The target is a recombinase domain-containing protein from Hyphomicrobiales, possibly a single domain of it, and the binder is a nanobody of 113 residues.

Target sequence: MIEPRLLHQAASRKVSSERLVTLVAGIKRANPDLTLAQIGAQLEAMYERTPRGGARWAPSSVKSLLDRAEKLRLLDAETL

Starting nanobody: EVQLVESGGGVVQPGGSLRLSCVASRITSLSDVMAWYRQTPGNQRDWLATIIGRSPTTYADSVKGRFTVSRDNAKNTVYLQMNSLRPEDTALYYCRDAILNYWGQGTLVTVSS

The predicted pose of the binder on its target:
């Protein structure tokens, strides 16, 4: 039987990661001209933690979330 | 299904002020990412401002210093305070829930003598 503490942590990180994909998609949808660094700065100002729990949002971490958002069709067509 | 309704549009003289409201219904809380846009006939919608959770509000250069976005989560409402209005601010103004990707139907602002 998996320790309840470990199972809870895994579920919490999955939910947090899915929420972050949705959040980053919303930020990019609202203003498509934002750079990866600008999105990272907005997440840091919100005190959002990365999926691994860090406070710093490197552009590559934002790009990973945006790539997932694109695969899930959460980003606008280029008309906005 | 979320419904967004903008209000507060009207006719105002140059230099005047208006406050637009965007009321969200059929939700328990406003989404973290809400935004305002405007559109003139024959053009794409122009982004004006984004309000994101606890993040500082961001503005397009054309309205920075004149427009202010705020939110009242208890009323599920986003506001756009528009000051120092100019004839080029004449447009349909839309709010958007950028998380759920819903648009309001717009409220008309006309700035003229």
């Amino acid at each position: 039987m998996i320790e309840p503490r470990l199972l809870h942590q895994a579920a919490s990180r999955k939910v947090s990661s899915e929420r972050l994909v949705t959040l980053v998609a919303g930020i990019k949808r609202a203003n498509p001209d934002l750079t990866l660094a600008q999105i990272g700065a907005q997440l840091e100002a919100m005190y959002e933690r990365t999926p691994r729990g860090g406070a710093r949002w490197a552009p590559s971490s934002v790009k990973s979330l945006l790539d997932r958002a694109e695969k899930l069709r959460l980003l606008d067509a280029e008309t906005l | 299904e979320v419904q967004l309704v903008e209000s507060g549009g009207g006719v105002v003289q140059p230099g005047g002020s208006l406050r637009l409201s965007c009321v969200a219904s059929r939700i328990t809380s406003l989404s973290d990412v809400m935004a305002w846009y405007r559109q003139t006939p024959g053009n794409q919608r122009d982004w004006l401002a984004t309000i994101i959770g606890r993040s500082p509000t961001t503005y397009a250069d054309s309205v920075k210093g004149r427009f202010t976005v705020s939110r009242d989560n208890a009323k599920n409402t986003v506001y756009l305070q528009m000051n120092s209005l100019r004839p080029e601010d004449t447009a349909l103004y839309y709010c958007r829930d950028a998380i759920l990707n819903y648009w309001g139907q717009g409220t008309l602002v006309t700035v003229s003598s």

The site is mostly helical, taking in target residues T22, L23, G26, I27, R29 and A30, then Q42, A45 and M46, then E78 and T79, with N31, Y47 and L80 in loops. Numbering runs sequentially along each chain, without an antibody scheme. Every structure here, and every gain or loss in binding, is a computed estimate rather than a measurement.

## Step 1: positions 54 and 98

Q: Do R54N and A98S compromise recognition of the target?

A: Yes, predicted recognition is badly compromised. Binder R54 has no steady contact, but A98 in CDR3 rests against target G26 and A30. Serine may be too polar there, though the variant has no reliable pose to inspect.

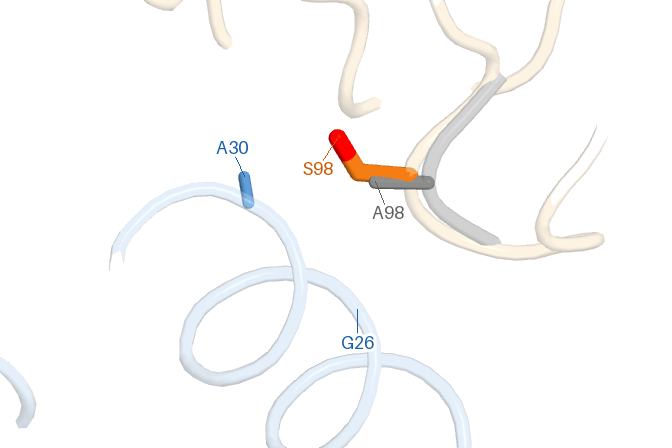
A98S overlaid on the earlier pose, with the old side chain gray, the new one orange, and target G26 and A30 blue. Here and below, any dashes link polar atoms that lie close in one sampled model; some don't hold up in repeat predictions, and the text doesn't count them.

## Step 2: positions 55 and 98

Q: Do S55L and A98Y do anything to binding at all?

A: Yes, they greatly weaken predicted binding, leaving no trustworthy pose. Beforehand, binder S55 touches target M46. Tyrosine plausibly needs more room than binder A98 has against the helix, but either substitution could be responsible.

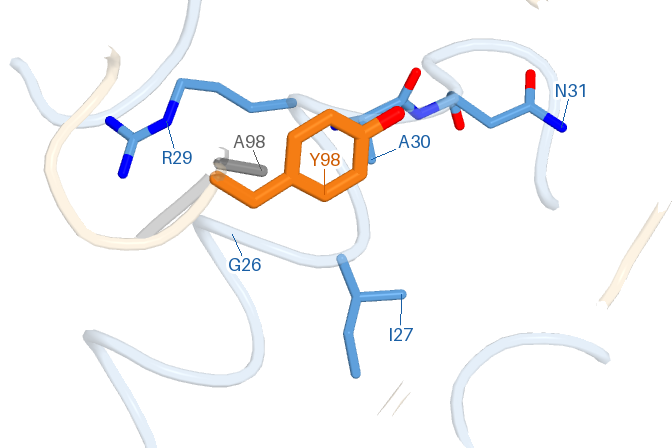
A98Y overlaid on the earlier pose, near target G26, I27, R29 and A30.

## Step 3: positions 50, 55 and 96

Q: Is the interaction likely to be reinforced by T50L, S55L and R96K?

A: No, it is predicted to be severely undermined. Binder T50 only grazes target A30, whereas binder R96 hydrogen-bonds to the target's R29 backbone and forms a salt bridge with its D76. Lysine keeps the charge but may miss arginine's bonding geometry; without a dependable pose, that remains conjecture.

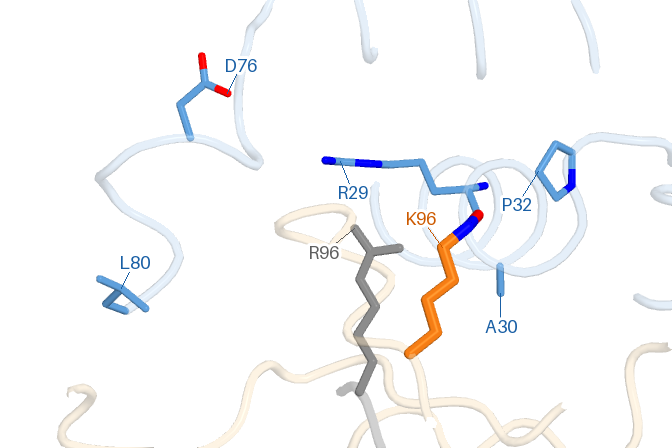
R96K beside target R29, D76 and L80.

## Step 4: positions 32, 54 and 101

Q: Where does the D32M, R54A, N101P variant stand relative to the current lead, still the starting design?

A: Far behind in predicted binding, with no settled pose. In the lead, binder D32 brushes target L23 and binder N101 lies against target R29. Proline restricts the backbone and might distort CDR3.

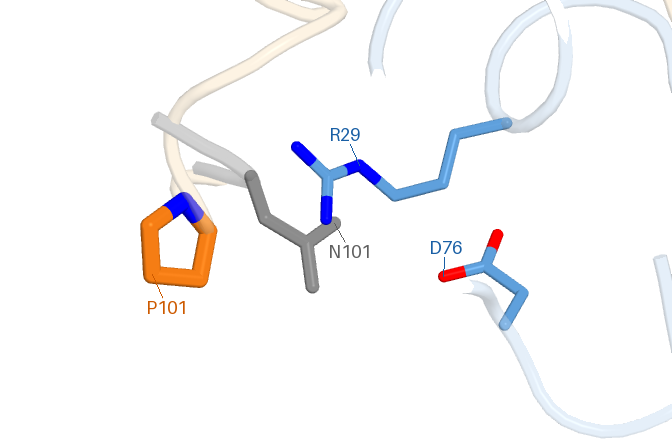
N101P overlaid on the earlier pose, near target R29 and D76.

## Step 5: positions 52, 53 and 55

Q: Do I52L, G53Y and S55N damage binding?

A: They don't; predicted binding improves greatly, and this becomes the current lead. In CDR2, L52 keeps isoleucine's contacts with target Q42 and M46 but loses I27. Binder Y53 reaches target M46, where glycine had no steady contact, while N55 gives up serine's contact with that methionine.

Elsewhere, binder R54 now meets target Y47, binder T58 meets target Q42, and binder R96 hydrogen-bonds to the target's T79 backbone. Aromatic rings pack well against methionine, which may contribute, but the three substitutions share the credit.

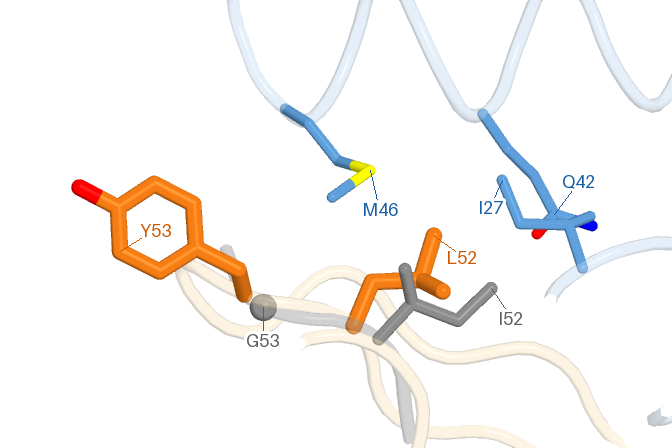
I52L and G53Y beside target I27, Q42 and M46.

## Step 6: positions 98 and 99

Q: How do A98Q and I99K look for binding?

A: Poor; predicted binding deteriorates sharply, and no convincing pose emerges. In the lead, both binder positions make backbone hydrogen bonds to target R29, and I99 covers target T22 and L23. Glutamine may crowd the helix, while lysine brings charge to a largely nonpolar patch.

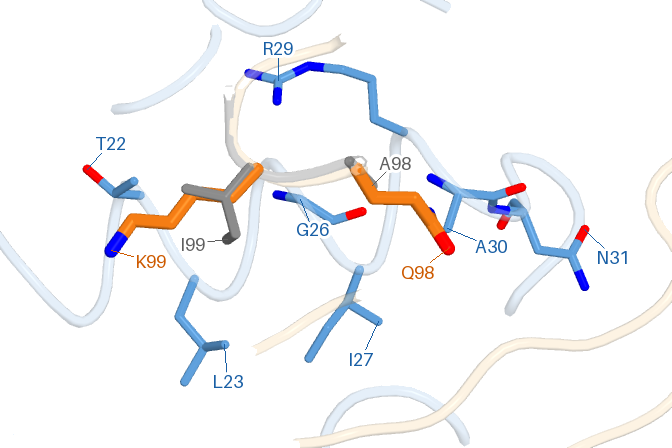
I99K and A98Q overlaid on the earlier pose, near target T22, L23, G26 and R29.

## Step 7: positions 33, 96 and 99

Q: Do V33E, R96V and I99S compromise recognition?

A: Yes, severely, in a prediction that cannot place the binder reliably. Binder V33 sits on target G26 and I27, where burying glutamate would probably be costly. Valine also lacks arginine's hydrogen-bonding side chain, and serine lacks isoleucine's nonpolar bulk.

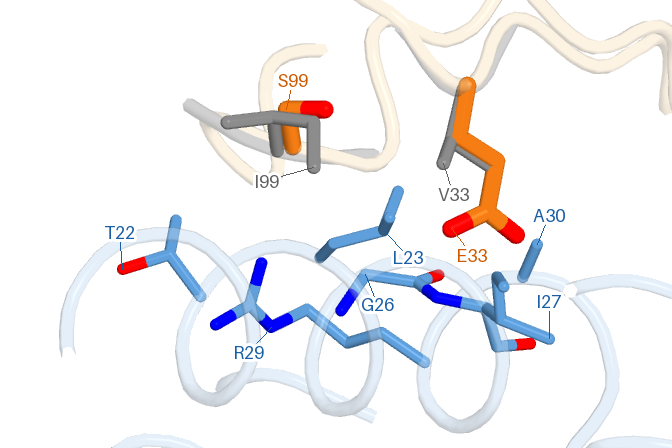
V33E and I99S overlaid on the earlier pose, near target T22, L23, G26 and I27.

## Step 8: positions 53 and 101

Q: Do Y53R and N101L have any effect on binding?

A: Yes, modelled binding is much weaker, and the pose is uncertain. The binder trades its ring against target M46 for a charge, and its amide beside target R29 and T79 for a hydrocarbon. Either could be a mismatch.

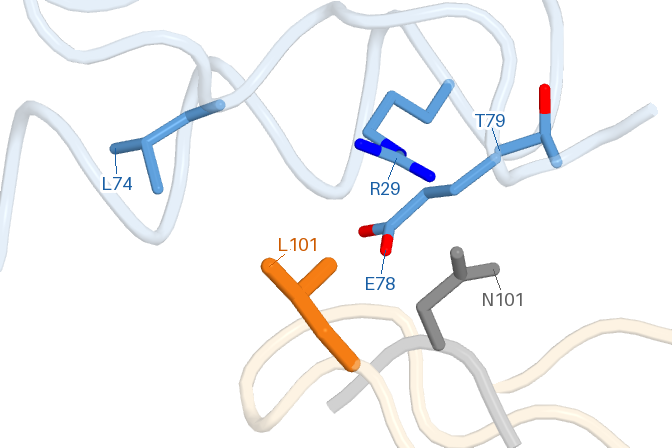
N101L beside target R29, E78 and T79.

## Step 9: positions 32, 56 and 96

Q: Are D32N, P56M and R96S likely to reinforce the interaction?

A: No, it is expected to be far weaker, with no credible pose. Serine probably cannot reach the target R29 and T79 backbones as binder R96 does. Replacing binder P56, which lies on target A45 and M46, may also loosen CDR2.

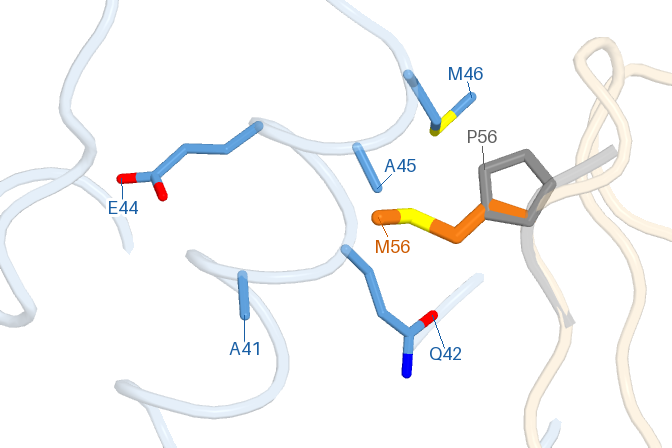
P56M overlaid on the earlier pose, near target Q42, A45 and M46.

## Step 10: positions 32 and 52

Q: Where does the D32L, L52Y variant stand against the current lead?

A: Far behind in computed binding. Binder position 32 remains marginal, now skimming target R19 and L23. Binder Y52 contacts target I27 and Q42, whereas leucine contacts Q42 and M46. The pose shifts, and binder V33, P56 and T58 lose target I27, M46 and Q42 respectively, suggesting that the ring is too bulky here.

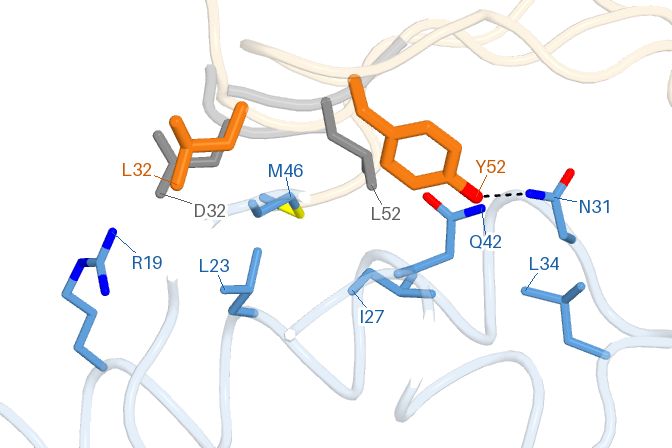
L52Y and D32L beside target R19, L23, I27, Q42 and M46.

## Step 11: positions 52, 53 and 96

Q: Is binding damaged by L52I, Y53N and R96D?

A: It is; predicted binding suffers heavily, and no clear pose remains. The binder loses its ring at target M46 and its arginine at target R29 and T79. Aspartate might seem a natural partner for the target's R29, but it cannot donate arginine's hydrogen bonds, which may matter more.

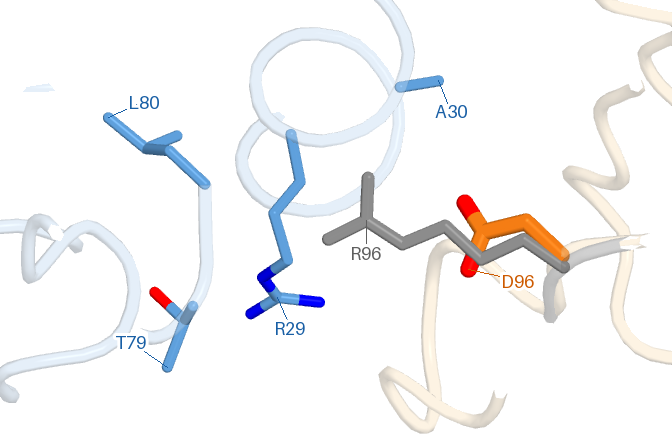
R96D overlaid on the earlier pose, near target R29, A30, T79 and L80.

## Step 12: positions 56 and 58

Q: How do P56W and T58L look for binding?

A: Poor; modelled binding declines. Binder W56 retains proline's contacts with target A45 and M46 and adds a hydrogen bond to the A45 backbone. Binder L58 only grazes target L34 and Q42, where threonine sat against Q42. Binder Y53 gains target L23, but binder I99 loses target T22. The losses apparently outweigh the gains.

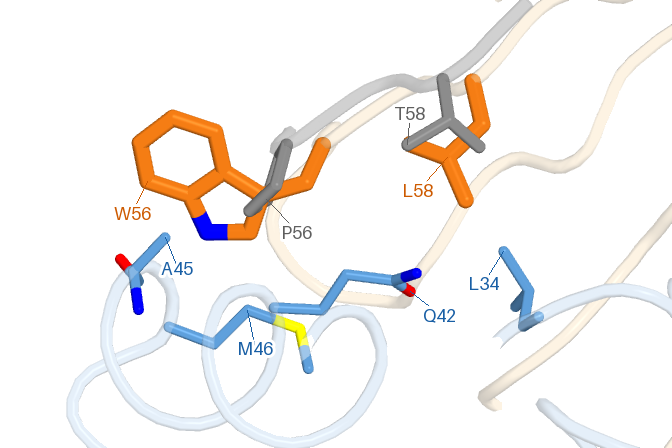
P56W and T58L beside target L34, Q42, A45 and M46.

## Step 13: positions 32, 58 and 98

Q: Is recognition compromised by D32E, T58G and A98S?

A: Yes, predicted recognition falls steeply, without a reliable pose. Glycine removes the binder side chain touching target Q42, and serine again puts a hydroxyl by target G26 and A30. The echo of step 1 casts suspicion on A98S without isolating it.

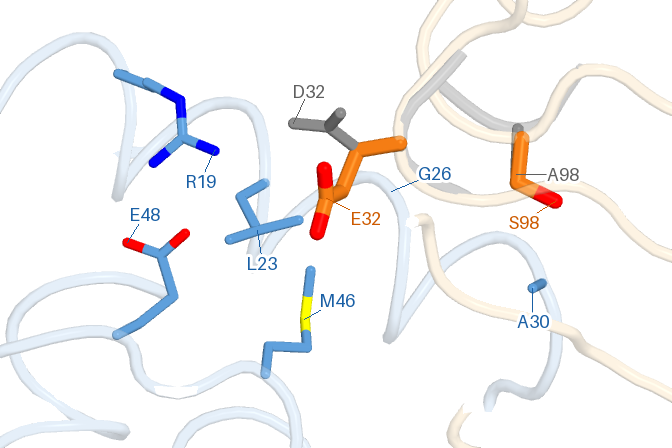
A98S and D32E overlaid on the earlier pose, near target L23, G26, A30 and M46.

## Step 14: positions 53 and 54

Q: Do Y53F and R54P do anything to binding?

A: Yes, they strengthen predicted binding, and both enter the current lead. Binder F53 only brushes target M46, less than tyrosine does, but P54 lies against both target M46 and Y47, where arginine meets only Y47.

Binder N55 gains a hydrogen bond to the target's A45 backbone, binder P56 trades target M46 for Q42, and binder T58 loses that glutamine. Proline may hold CDR2 in a favorable shape, though its effect cannot be separated from phenylalanine's.

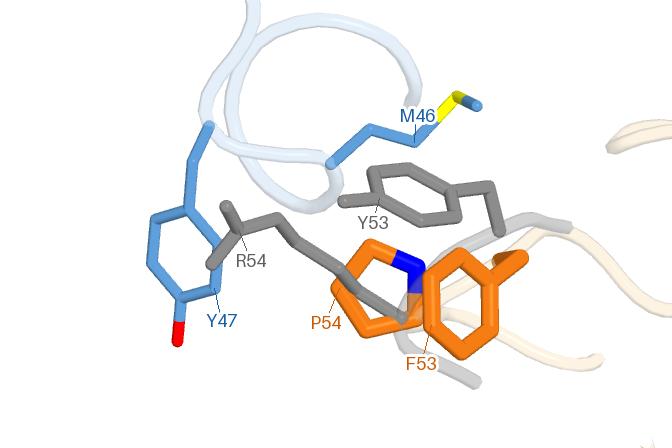
R54P and Y53F beside target M46 and Y47.

## Step 15: positions 32, 35 and 50

Q: Is the interaction likely to be reinforced by D32S, A35L and T50S?

A: No, it is predicted to be greatly undermined, and the pose is unresolved. In the lead, binder D32 skims target L23 and M46, while binder A35 and T50 skim target A30. Such light contacts do not explain so large a loss.

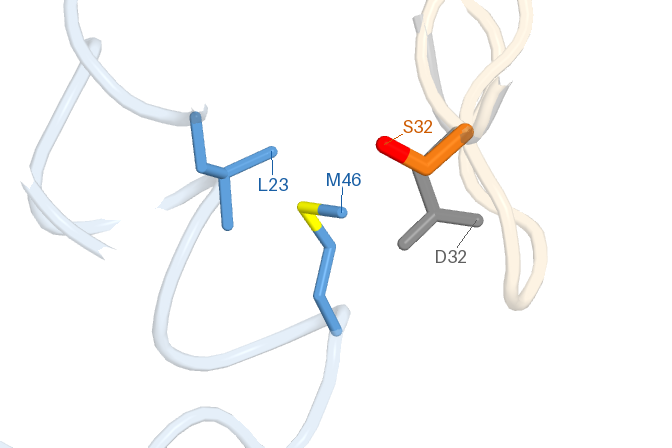
D32S overlaid on the earlier pose, near target L23 and M46.

## Step 16: positions 99 and 101

Q: Where does the I99M, N101D variant stand relative to the current lead?

A: Behind it in predicted binding. Binder M99 preserves isoleucine's contacts, while D101 keeps target R29 but loses T79. The hydrogen bonds from binder N55 to target A45 and binder R96 to target T79 disappear, as does binder P56's contact with target Q42. Small CDR3 changes thus seem to reach across the interface.

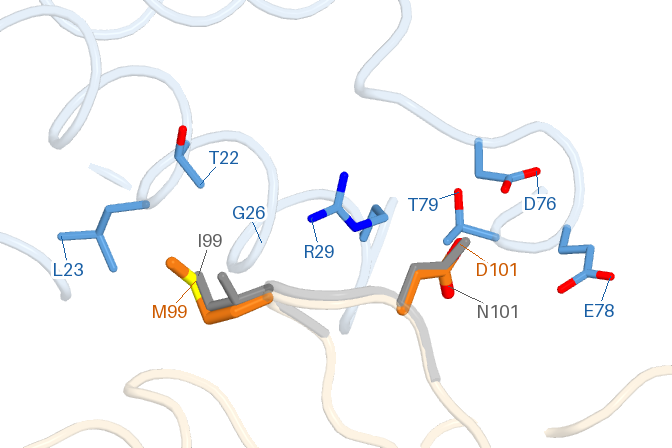
I99M and N101D beside target T22, L23, R29 and T79.

## What this target wants

The best design comes from step 14. It carries I52L, G53F, R54P and S55N relative to the start, and is predicted to bind far better, with a confidently modelled interface.

Final nanobody: EVQLVESGGGVVQPGGSLRLSCVASRITSLSDVMAWYRQTPGNQRDWLATILFPNPTTYADSVKGRFTVSRDNAKNTVYLQMNSLRPEDTALYYCRDAILNYWGQGTLVTVSS

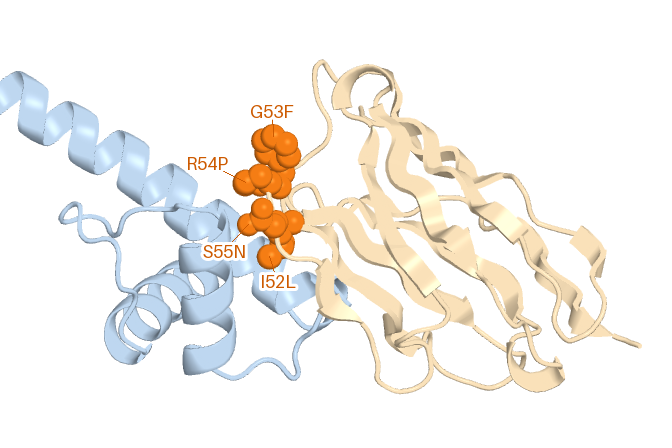
The final complex, with the target pale blue, the binder pale orange, and side chains that differ from the start as orange spheres.

The predictions favor compact nonpolar side chains against the target helix from T22 to A30, supplied by binder V33, A98 and I99. Around target R29 and T79, they favor binder R96 for its hydrogen bonds, despite the nearby like charge, and a neutral, polar N101. In the binder's framework, Y37 hydrogen-bonds to the backbone of target A30 and W47 rests on target N31, though neither is tested by substitution.

Both predicted gains arise in CDR2, where binder L52, P54 and P56 cover target Q42, A45, M46 and Y47, alongside an aromatic residue at 53 and a hydrogen-bonding N55.

The predictions disfavor designs that replace binder R96, enlarge A98, put charge at 33 or 99, or place a bulky ring at 52. Since every step combines substitutions, these preferences for individual positions remain inferences.